The target is a Tubulin/FtsZ GTPase domain-containing protein from unclassified Burkholderiales, possibly just one domain of it. The binder is a 126-residue nanobody, and both chains are numbered sequentially. Every structure and outcome here is computed, not measured in an assay.

Target sequence: MADTEMVILVAGLGGGTGSGVTPIMARLARAAGALTVATVVTPFEFEGEARSRTADTAIHHLKREADLLVRFSNQELMEATGDGIDQGKFFDLQNQRIAACLCELMNGNANAART

Starting nanobody: QVQLQESGGGLVAAGGSLRLSCAASGNTFNIYKMGWYRQAPGKERELVASISSDGTTIYADSVKGRFTISRDNAKNTVYLAMASLKPEDTAVYYCAALRIVINYGAIPIIRIRQYWGQGTQVTVSS

The predicted pose of the binder on its target:
């Protein structure tokens, strides 16, 4: 029988707090023995190069610190959906994709703990 | 830390009834989502039923109307009442405790802890 602990961090990257703190929290959670998943959203290109670099730096650290990194790119979703989607529906779609991912992680953890 | 011990399994004829119990030891039983899972030889483990701390229940389609999950927080115990048993219900039944904590803030954190019992055999003869 295998008891489990999983920690899922959910963060928007590109700003100081999300980008700076998330890798530290991942390191601490993993050091405490938890299976650590970082679920992150990266910014649009139109938000500027500084935000993109900040997000990229955080991702670089999270690849080391977390056991799993799941990335959702606002830019990639915008390119896939095109000009016809309004802003509210865009973020609803991204949130739905993220929620589906979180549900699968939680279901997989419950199933994977038995063998 | 939670330790779980199942009991009440055994051999029963098709159409019969059986009641499984799962006694929990450790702290704060009332905050856990409790569940019963089963695994037949050569098959993947599947959820049978779960009951949240607030009493909300979920059942697998294969057992709806035949099985009832309940909990007694005063006795730190969860139950599975099984009726109209079929040979395909034959499996090892496992009790599980799950705690999900979501800390909201600048960086939301979801913490998931899960504990398992050792299992009890249920055999339904035709």
């Amino acid at each position: 029988m295998a008891d489990t602990e999983m920690v899922i961090l959910v963060a928007g990257l590109g700003g100081g707090t999300g980008s700076g703190v998330t890798p530290i929290m991942a390191r601490l959670a993993r050091a405490a023995g938890a299976l650590t998943v970082a679920t992150v959203v990266t910014p649009f290109e139109f938000e500027g190069e500084a935000r993109s670099r900040t997000a990229d730096t955080a991702i670089h650290h999270l690849k080391r610190e977390a056991d799993l990194l799941v990335r959702f790119s606002n830019q990639e979703l915008m390119e896939a959906t095109g000009d016809g989607i309004d802003q509210g529906k865009f973020f609803d779609l991204q949130n739905q994709r993220i929620a589906a991912c979180l549900c699968e992680l939680m279901n997989g953890n419950a199933n994977a703990a038995r063998t | 830390q939670v330790q779980l011990q199942e009991s009440g399994g055994g051999l029963v004829a098709a159409g019969g009834s059986l009641r499984l119990s799962c006694a929990a030891s450790g702290n704060t039983f009332n905050i856990y989502k409790m569940g019963w899972y089963r695994q037949a030889p050569g098959k993947e483990r599947e959820l049978v039923a779960s009951i949240s701390s607030d009493g909300t229940t979920i059942y697998a389609d294969s057992v709806k109307g035949r099985f009832t999950i309940s909990r007694d927080n005063a006795k730190n115990t969860v139950y599975l009442a099984m009726a109209s048993l079929k040979p395909e219900d034959t499996a090892v039944y496992y009790c599980a405790a799950l705690r999900i904590v979501i800390n909201y803030g600048a960086i939301p954190i979801i913490r998931i802890r899960q504990y398992w019992g050792q299992g009890t055999q249920v055999t339904v003869s035709s």

The site centres on a target strand running from Thr4 to Ala11, with helical surfaces around Val21 and Met106. The nanobody's CDR3 lies along this strand, its residues 108, 110, 112 and 114 forming backbone hydrogen bonds to the target's Val10, Ile8, Met6 and Thr4, respectively. Each mutant is made from, and compared with, the best design so far, called the parent.

## Mutant 1: T56S

The binder is changed by T56S, at a CDR2 threonine with no stable target contact. The predicted result for binding is no net effect, and the parent stays. Ser56 makes no contact either, so the missing methyl group probably matters little, although the binder's Pro108 stops packing against the target's Val10.

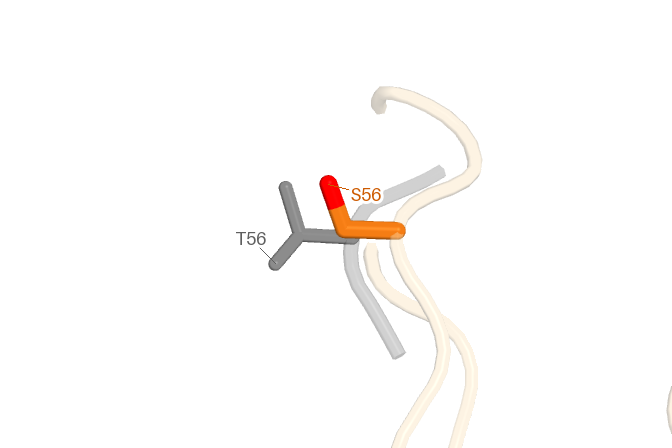
T56S, with no target residue near enough to draw; close-ups show old side chains in gray, new ones in orange and target residues in blue. Throughout, dashed lines are the polar contacts of just the one model drawn; the text follows the consensus of the predictions, so the two can differ.

## Mutant 2: I110V+Q114R+Y115G

In CDR3, Ile110 pairs with and packs against the target's Ile8, Gln114 pairs with its Thr4, and Tyr115 rests on its Asp3. With I110V+Q114R+Y115G, predicted binding goes down, and the parent is kept. The mutant cannot be placed reliably on the target. Shortening one packing side chain and removing another could explain this, but no mutation is isolated.

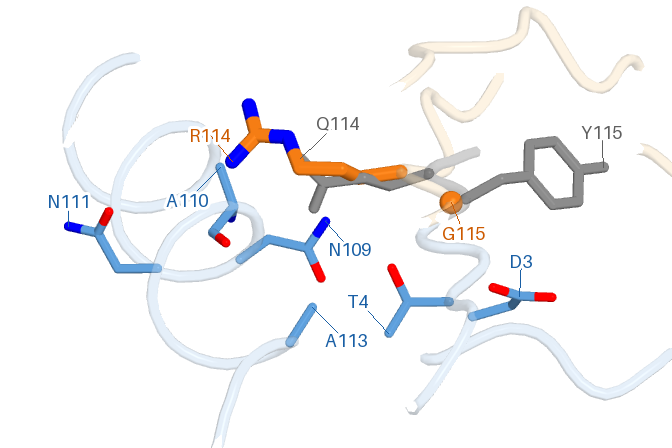
Q114R and Y115G, with target residues including Asp3, Thr4 and Ala110.

## Mutant 3: I107P

I107P replaces a CDR3 isoleucine that leans on the target helix at Gly18, Val21, Thr22 and Met25. The mutation is predicted to reduce affinity and is dropped. No dependable binding position emerges. Proline probably cannot fill this largely nonpolar patch as isoleucine does, and its ring may also bend the loop unfavorably.

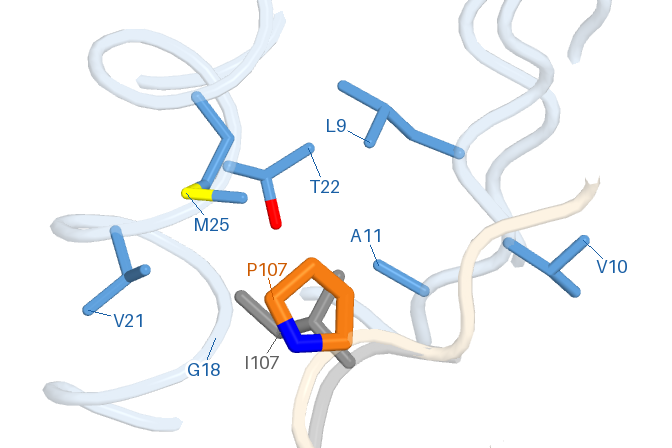
I107P, with target residues including Gly18, Val21, Thr22 and Met25.

## Mutant 4: Y32R

Tyr32, in CDR1, has no lasting contact with the target. When Y32R is introduced into the parent, predicted binding improves, and this mutant becomes the new parent. Arg32 has no lasting contact either, so the contacts do not explain the gain.

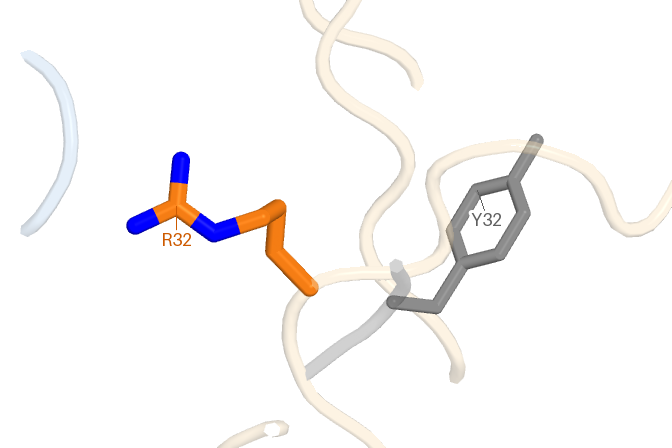
Y32R, with no target residue within drawing distance.

## Mutant 5: A106Q+I112S

In CDR3, Ala106 just grazes the target's Thr17, while Ile112 pairs with its Met6 and packs against Met6, Ile8 and Met106. Following A106Q+I112S, the binder is expected to hold about as tightly as the parent, which stays.

Ser112 keeps the backbone bond but gives up the hydrophobic packing. Meanwhile Gln106 settles against Thr17, and the binder's Lys33 gains a hydrogen bond to the target's Asn107. These gains may offset the loss, so the tie does not show that Ile112 is dispensable.

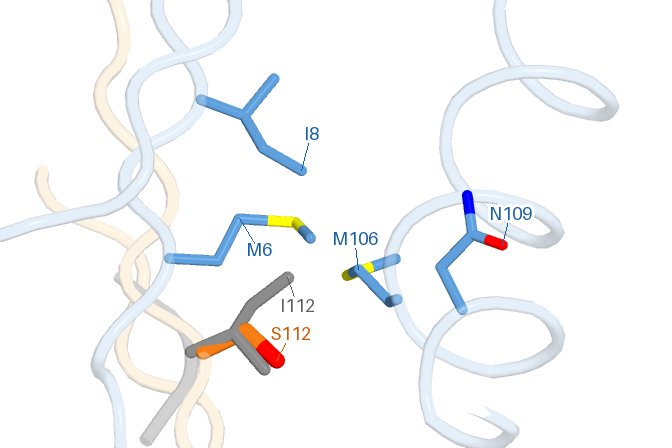
I112S, with target residues including Met6, Ile8 and Met106.

## Mutant 6: N103E+I107P+Q114D

N103E+I107P+Q114D alters three CDR3 residues: Asn103, with no regular contact; Ile107, against the target's Val21, Thr22 and Met25; and Gln114, paired with its Thr4. For predicted binding, the combination is very harmful and is discarded. The model finds no convincing arrangement of the complex. I107P is a likely contributor, given its effect alone. The two added negative charges may also suit the target's acidic Asp3 and Glu5 poorly, but their share is unknown.

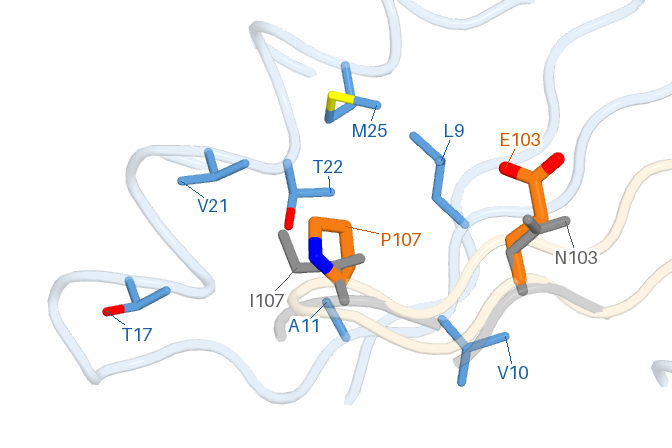
I107P and N103E, with target residues including Thr17, Val21, Thr22 and Met25.

## Mutant 7: L98S+Q114L

The binder is changed by L98S+Q114L. Leu98, early in CDR3, makes no consistent contact, and Gln114 bonds to the backbone of the target's Thr4. Predicted binding is impaired, so the parent remains.

Leu114 keeps that bond and packs on the target's Ala110, while Ser98 stays out of contact. Elsewhere, the binder's Ile112 loses its packing on the target's Ile8, and the binder's Arg45 comes close to the target's own Arg114. Lost packing and repulsion between like charges are plausible causes, though neither can be traced to one mutation.

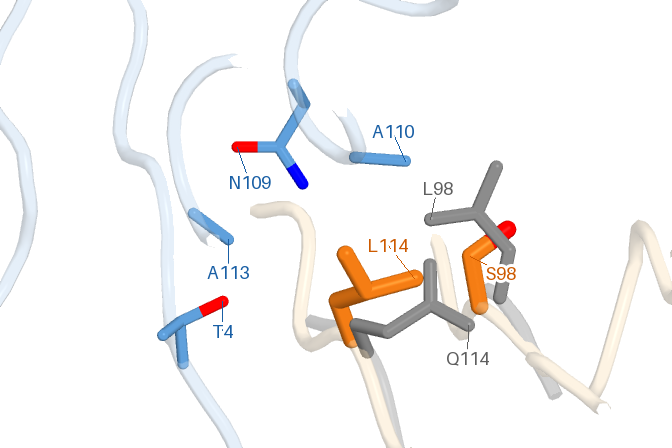
Q114L and L98S, with target residues including Thr4 and Ala110.

## Mutant 8: F29S+R113K+Q114R

Phe29 in CDR1 has no stable contact, while in CDR3 Arg113 lies against the target's Glu5 and Gln114 pairs with its Thr4. With F29S+R113K+Q114R, predicted binding goes up, and all three mutations are carried forward.

Lys113 and Arg114 keep their predecessors' contacts, and Ser29 adds none. The binder's Ile107 now reaches the target's Leu9, while its Ile109 leaves Met25. Extra positive charge near the acidic start of the target may help, but credit cannot be divided. Q114R also appeared in mutant 2, which shows how little a combination says about any one member.

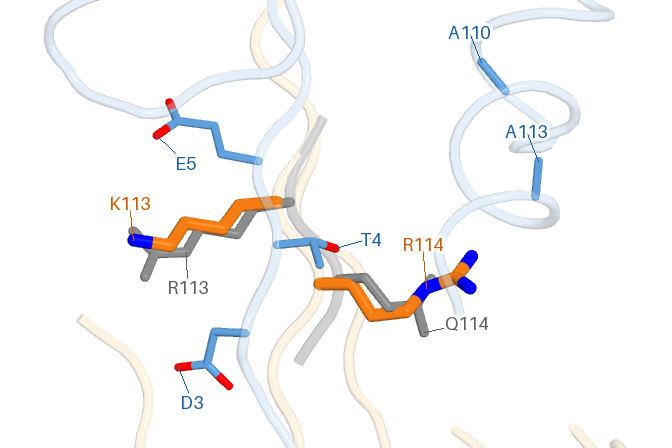
Q114R and R113K, with target residues including Asp3, Thr4 and Glu5.

## Mutant 9: P108L

P108L replaces the CDR3 proline that packs on the target's Val10 and bonds to its backbone. The mutation is predicted to enhance affinity and joins the parent. Leu108 retains both contacts, and neighboring Ile107 extends its packing to the target's Ala11. Proline has a constrained backbone and no amide hydrogen, so removing it probably lets this end of CDR3 lie more naturally along the target strand.

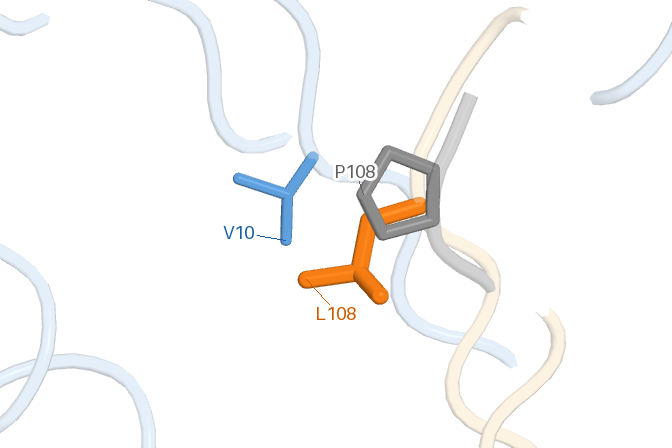
P108L beside the target's Val10.

## Mutant 10: I109K

Ile109, in CDR3, packs against the target's Leu9. When I109K is introduced, predicted binding is weakened, and isoleucine is retained. Lys109 touches more of the target, reaching Val7, Leu9 and Met25, and the binder's Ile107 picks up Gly18. The lysine's neighbors are all hydrophobic, however, and the likely cost is a charge with no partner. More contact need not mean better chemistry.

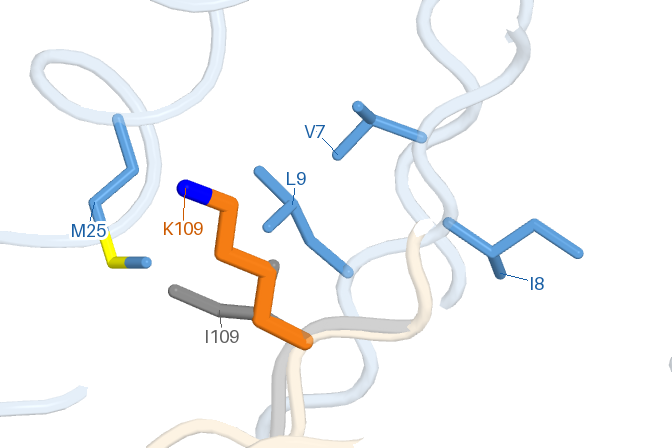
I109K, with the target's Val7, Ile8, Leu9 and Met25.

## Mutant 11: L98Q

The parent's Leu98 still has no regular target contact. Following L98Q, the binder is predicted to bind about as tightly as before, and the mutation is not kept. Gln98 forms a hydrogen bond to the backbone of the target's Met106, while the binder's Tyr94 loses contact with the target's Met1. The new bond may do little more than replace one made with water.

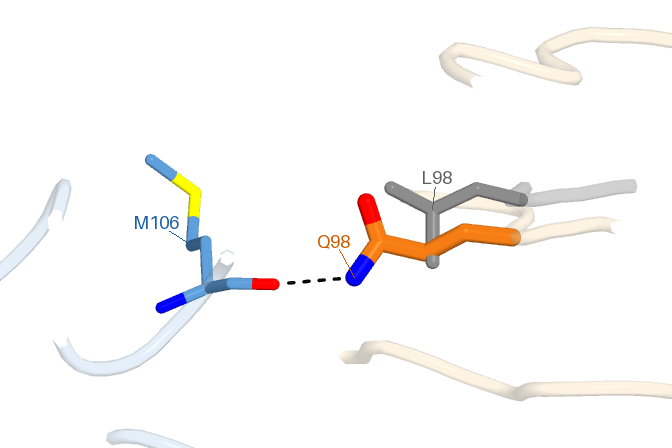
L98Q beside the target's Met106.

## Mutant 12: S50L+R114I

Ser50, in CDR2, makes no persistent contact, and the binder's Arg114 meets the target's Thr4 through its backbone. For predicted binding, S50L+R114I is beneficial, and both mutations enter the parent.

Ile114 keeps the backbone bond and adds packing on Thr4, as suits a branched, strand-favoring residue. Leu50 packs on the target's Asn107, and other binder residues join it: Leu98 packs there too, Lys33 hydrogen-bonds to it, and Tyr37 bonds to its backbone. The binder's Trp116 loses a backbone bond to the target's Asp3. The cluster around Asn107 plausibly provides a second anchor, though neither mutation is tested alone.

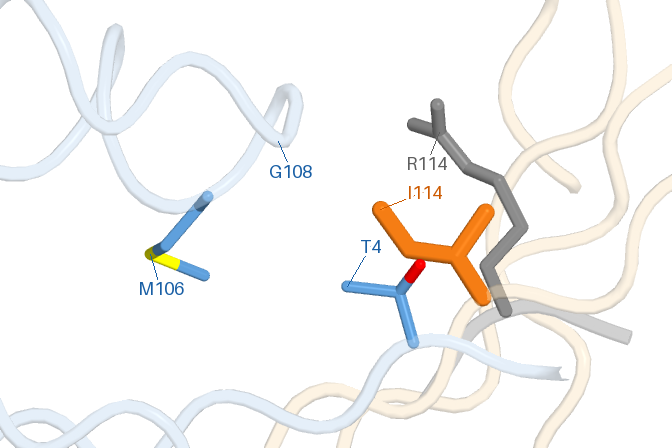
R114I, with the target's Thr4, Met106 and Gly108.

## Mutant 13: K113R

The binder is changed by K113R, restoring the original residue where Lys113 now rests on the target's Asp3. The prediction is no net effect on binding, so lysine stays. Arg113 forms salt bridges with Asp3 and Glu5, and the binder's Trp116 packs on Asp3, but Ile114 loses its packing on the target's Thr4. These changes may cancel, and salt bridges open to water often add little.

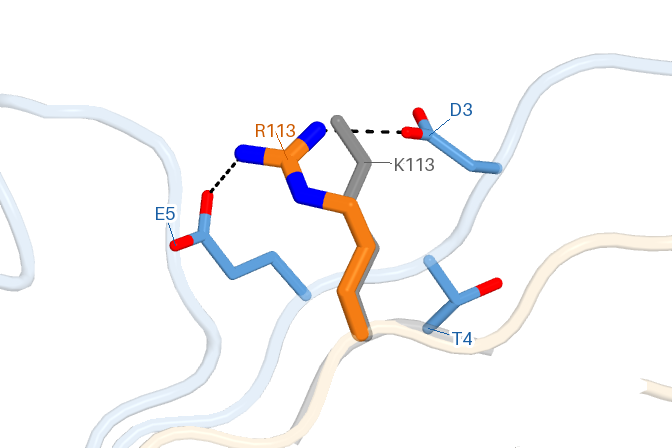
K113R, with the target's Asp3, Thr4 and Glu5.

## Mutant 14: L108W

Leu108 pairs with and packs against the target's Val10. With L108W, predicted binding stays put, as does the parent. Trp108 preserves both contacts, while the binder's Ile107 loses touch with the target's Leu9 and Thr22. The position seems to tolerate bulk without rewarding it, consistent with the earlier gain coming from removing proline.

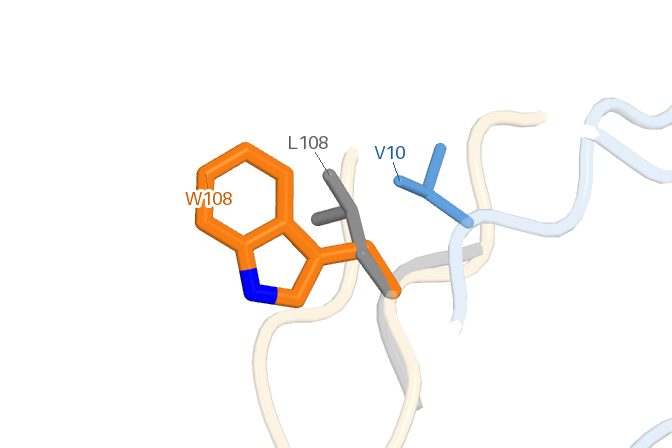
L108W beside the target's Val10.

## Mutant 15: K33Y+L108P+I109V

K33Y+L108P+I109V changes Lys33 in CDR1, which hydrogen-bonds to the target's Asn107, and Leu108 and Ile109 in CDR3, which pack on its Val10 and Leu9. The combination is predicted to reduce affinity sharply and is rejected. The complex is too uncertain to read contacts from. Restoring proline undoes a favorable change, but earlier parents bound with it in the models, so losing the lysine or shortening the isoleucine probably contributes too.

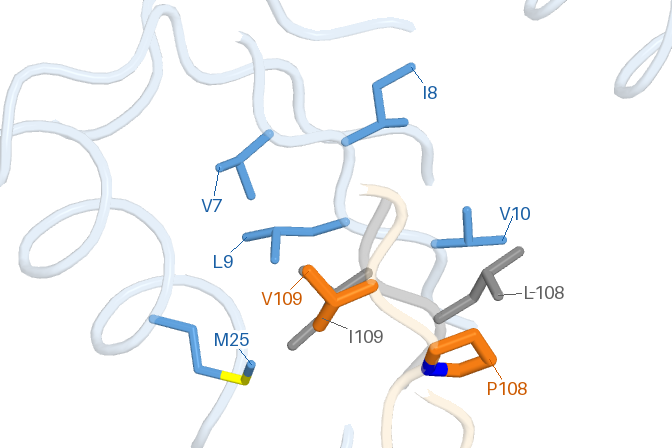
I109V and L108P, with target residues including Val7, Leu9, Val10 and Met25.

## What the predictions favor

Mutant 12 is the best design overall. It carries F29S+Y32R+S50L+P108L+R113K+Q114I relative to the start, has a confidently modelled interface, and is predicted to bind far better.

Final nanobody: QVQLQESGGGLVAAGGSLRLSCAASGNTSNIRKMGWYRQAPGKERELVALISSDGTTIYADSVKGRFTISRDNAKNTVYLAMASLKPEDTAVYYCAALRIVINYGAILIIRIKIYWGQGTQVTVSS

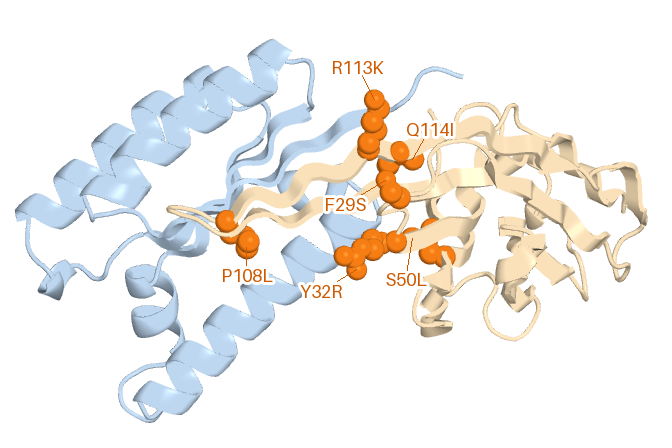
The final complex, with the target in pale blue, the binder in pale orange and side chains that differ from the start as orange spheres.

The predictions favor a CDR3 that pairs with the target strand through the backbones of binder positions 108, 110, 112 and 114, and covers it with hydrophobic side chains. Leucine or tryptophan suits 108, and the best design has isoleucine at the other three. The clearest side-chain preferences are at binder positions 107, where isoleucine spans the target's Leu9, Ala11, Val21, Thr22 and Met25, and 109, where it covers Leu9.

Positive charge fits near the target's Asp3 and Glu5, with arginine at binder position 111 and either lysine or arginine at 113. Around the target's Asn107, the favored design combines packing from Leu50 and Leu98 with hydrogen bonds from Lys33 and Tyr37. Its Arg32 also helps, for reasons the contacts do not reveal.

The predictions argue against proline at binder positions 107 and 108, against lysine in the hydrophobic surroundings of 109, and, more tentatively, against changing several contact residues at once to smaller ones.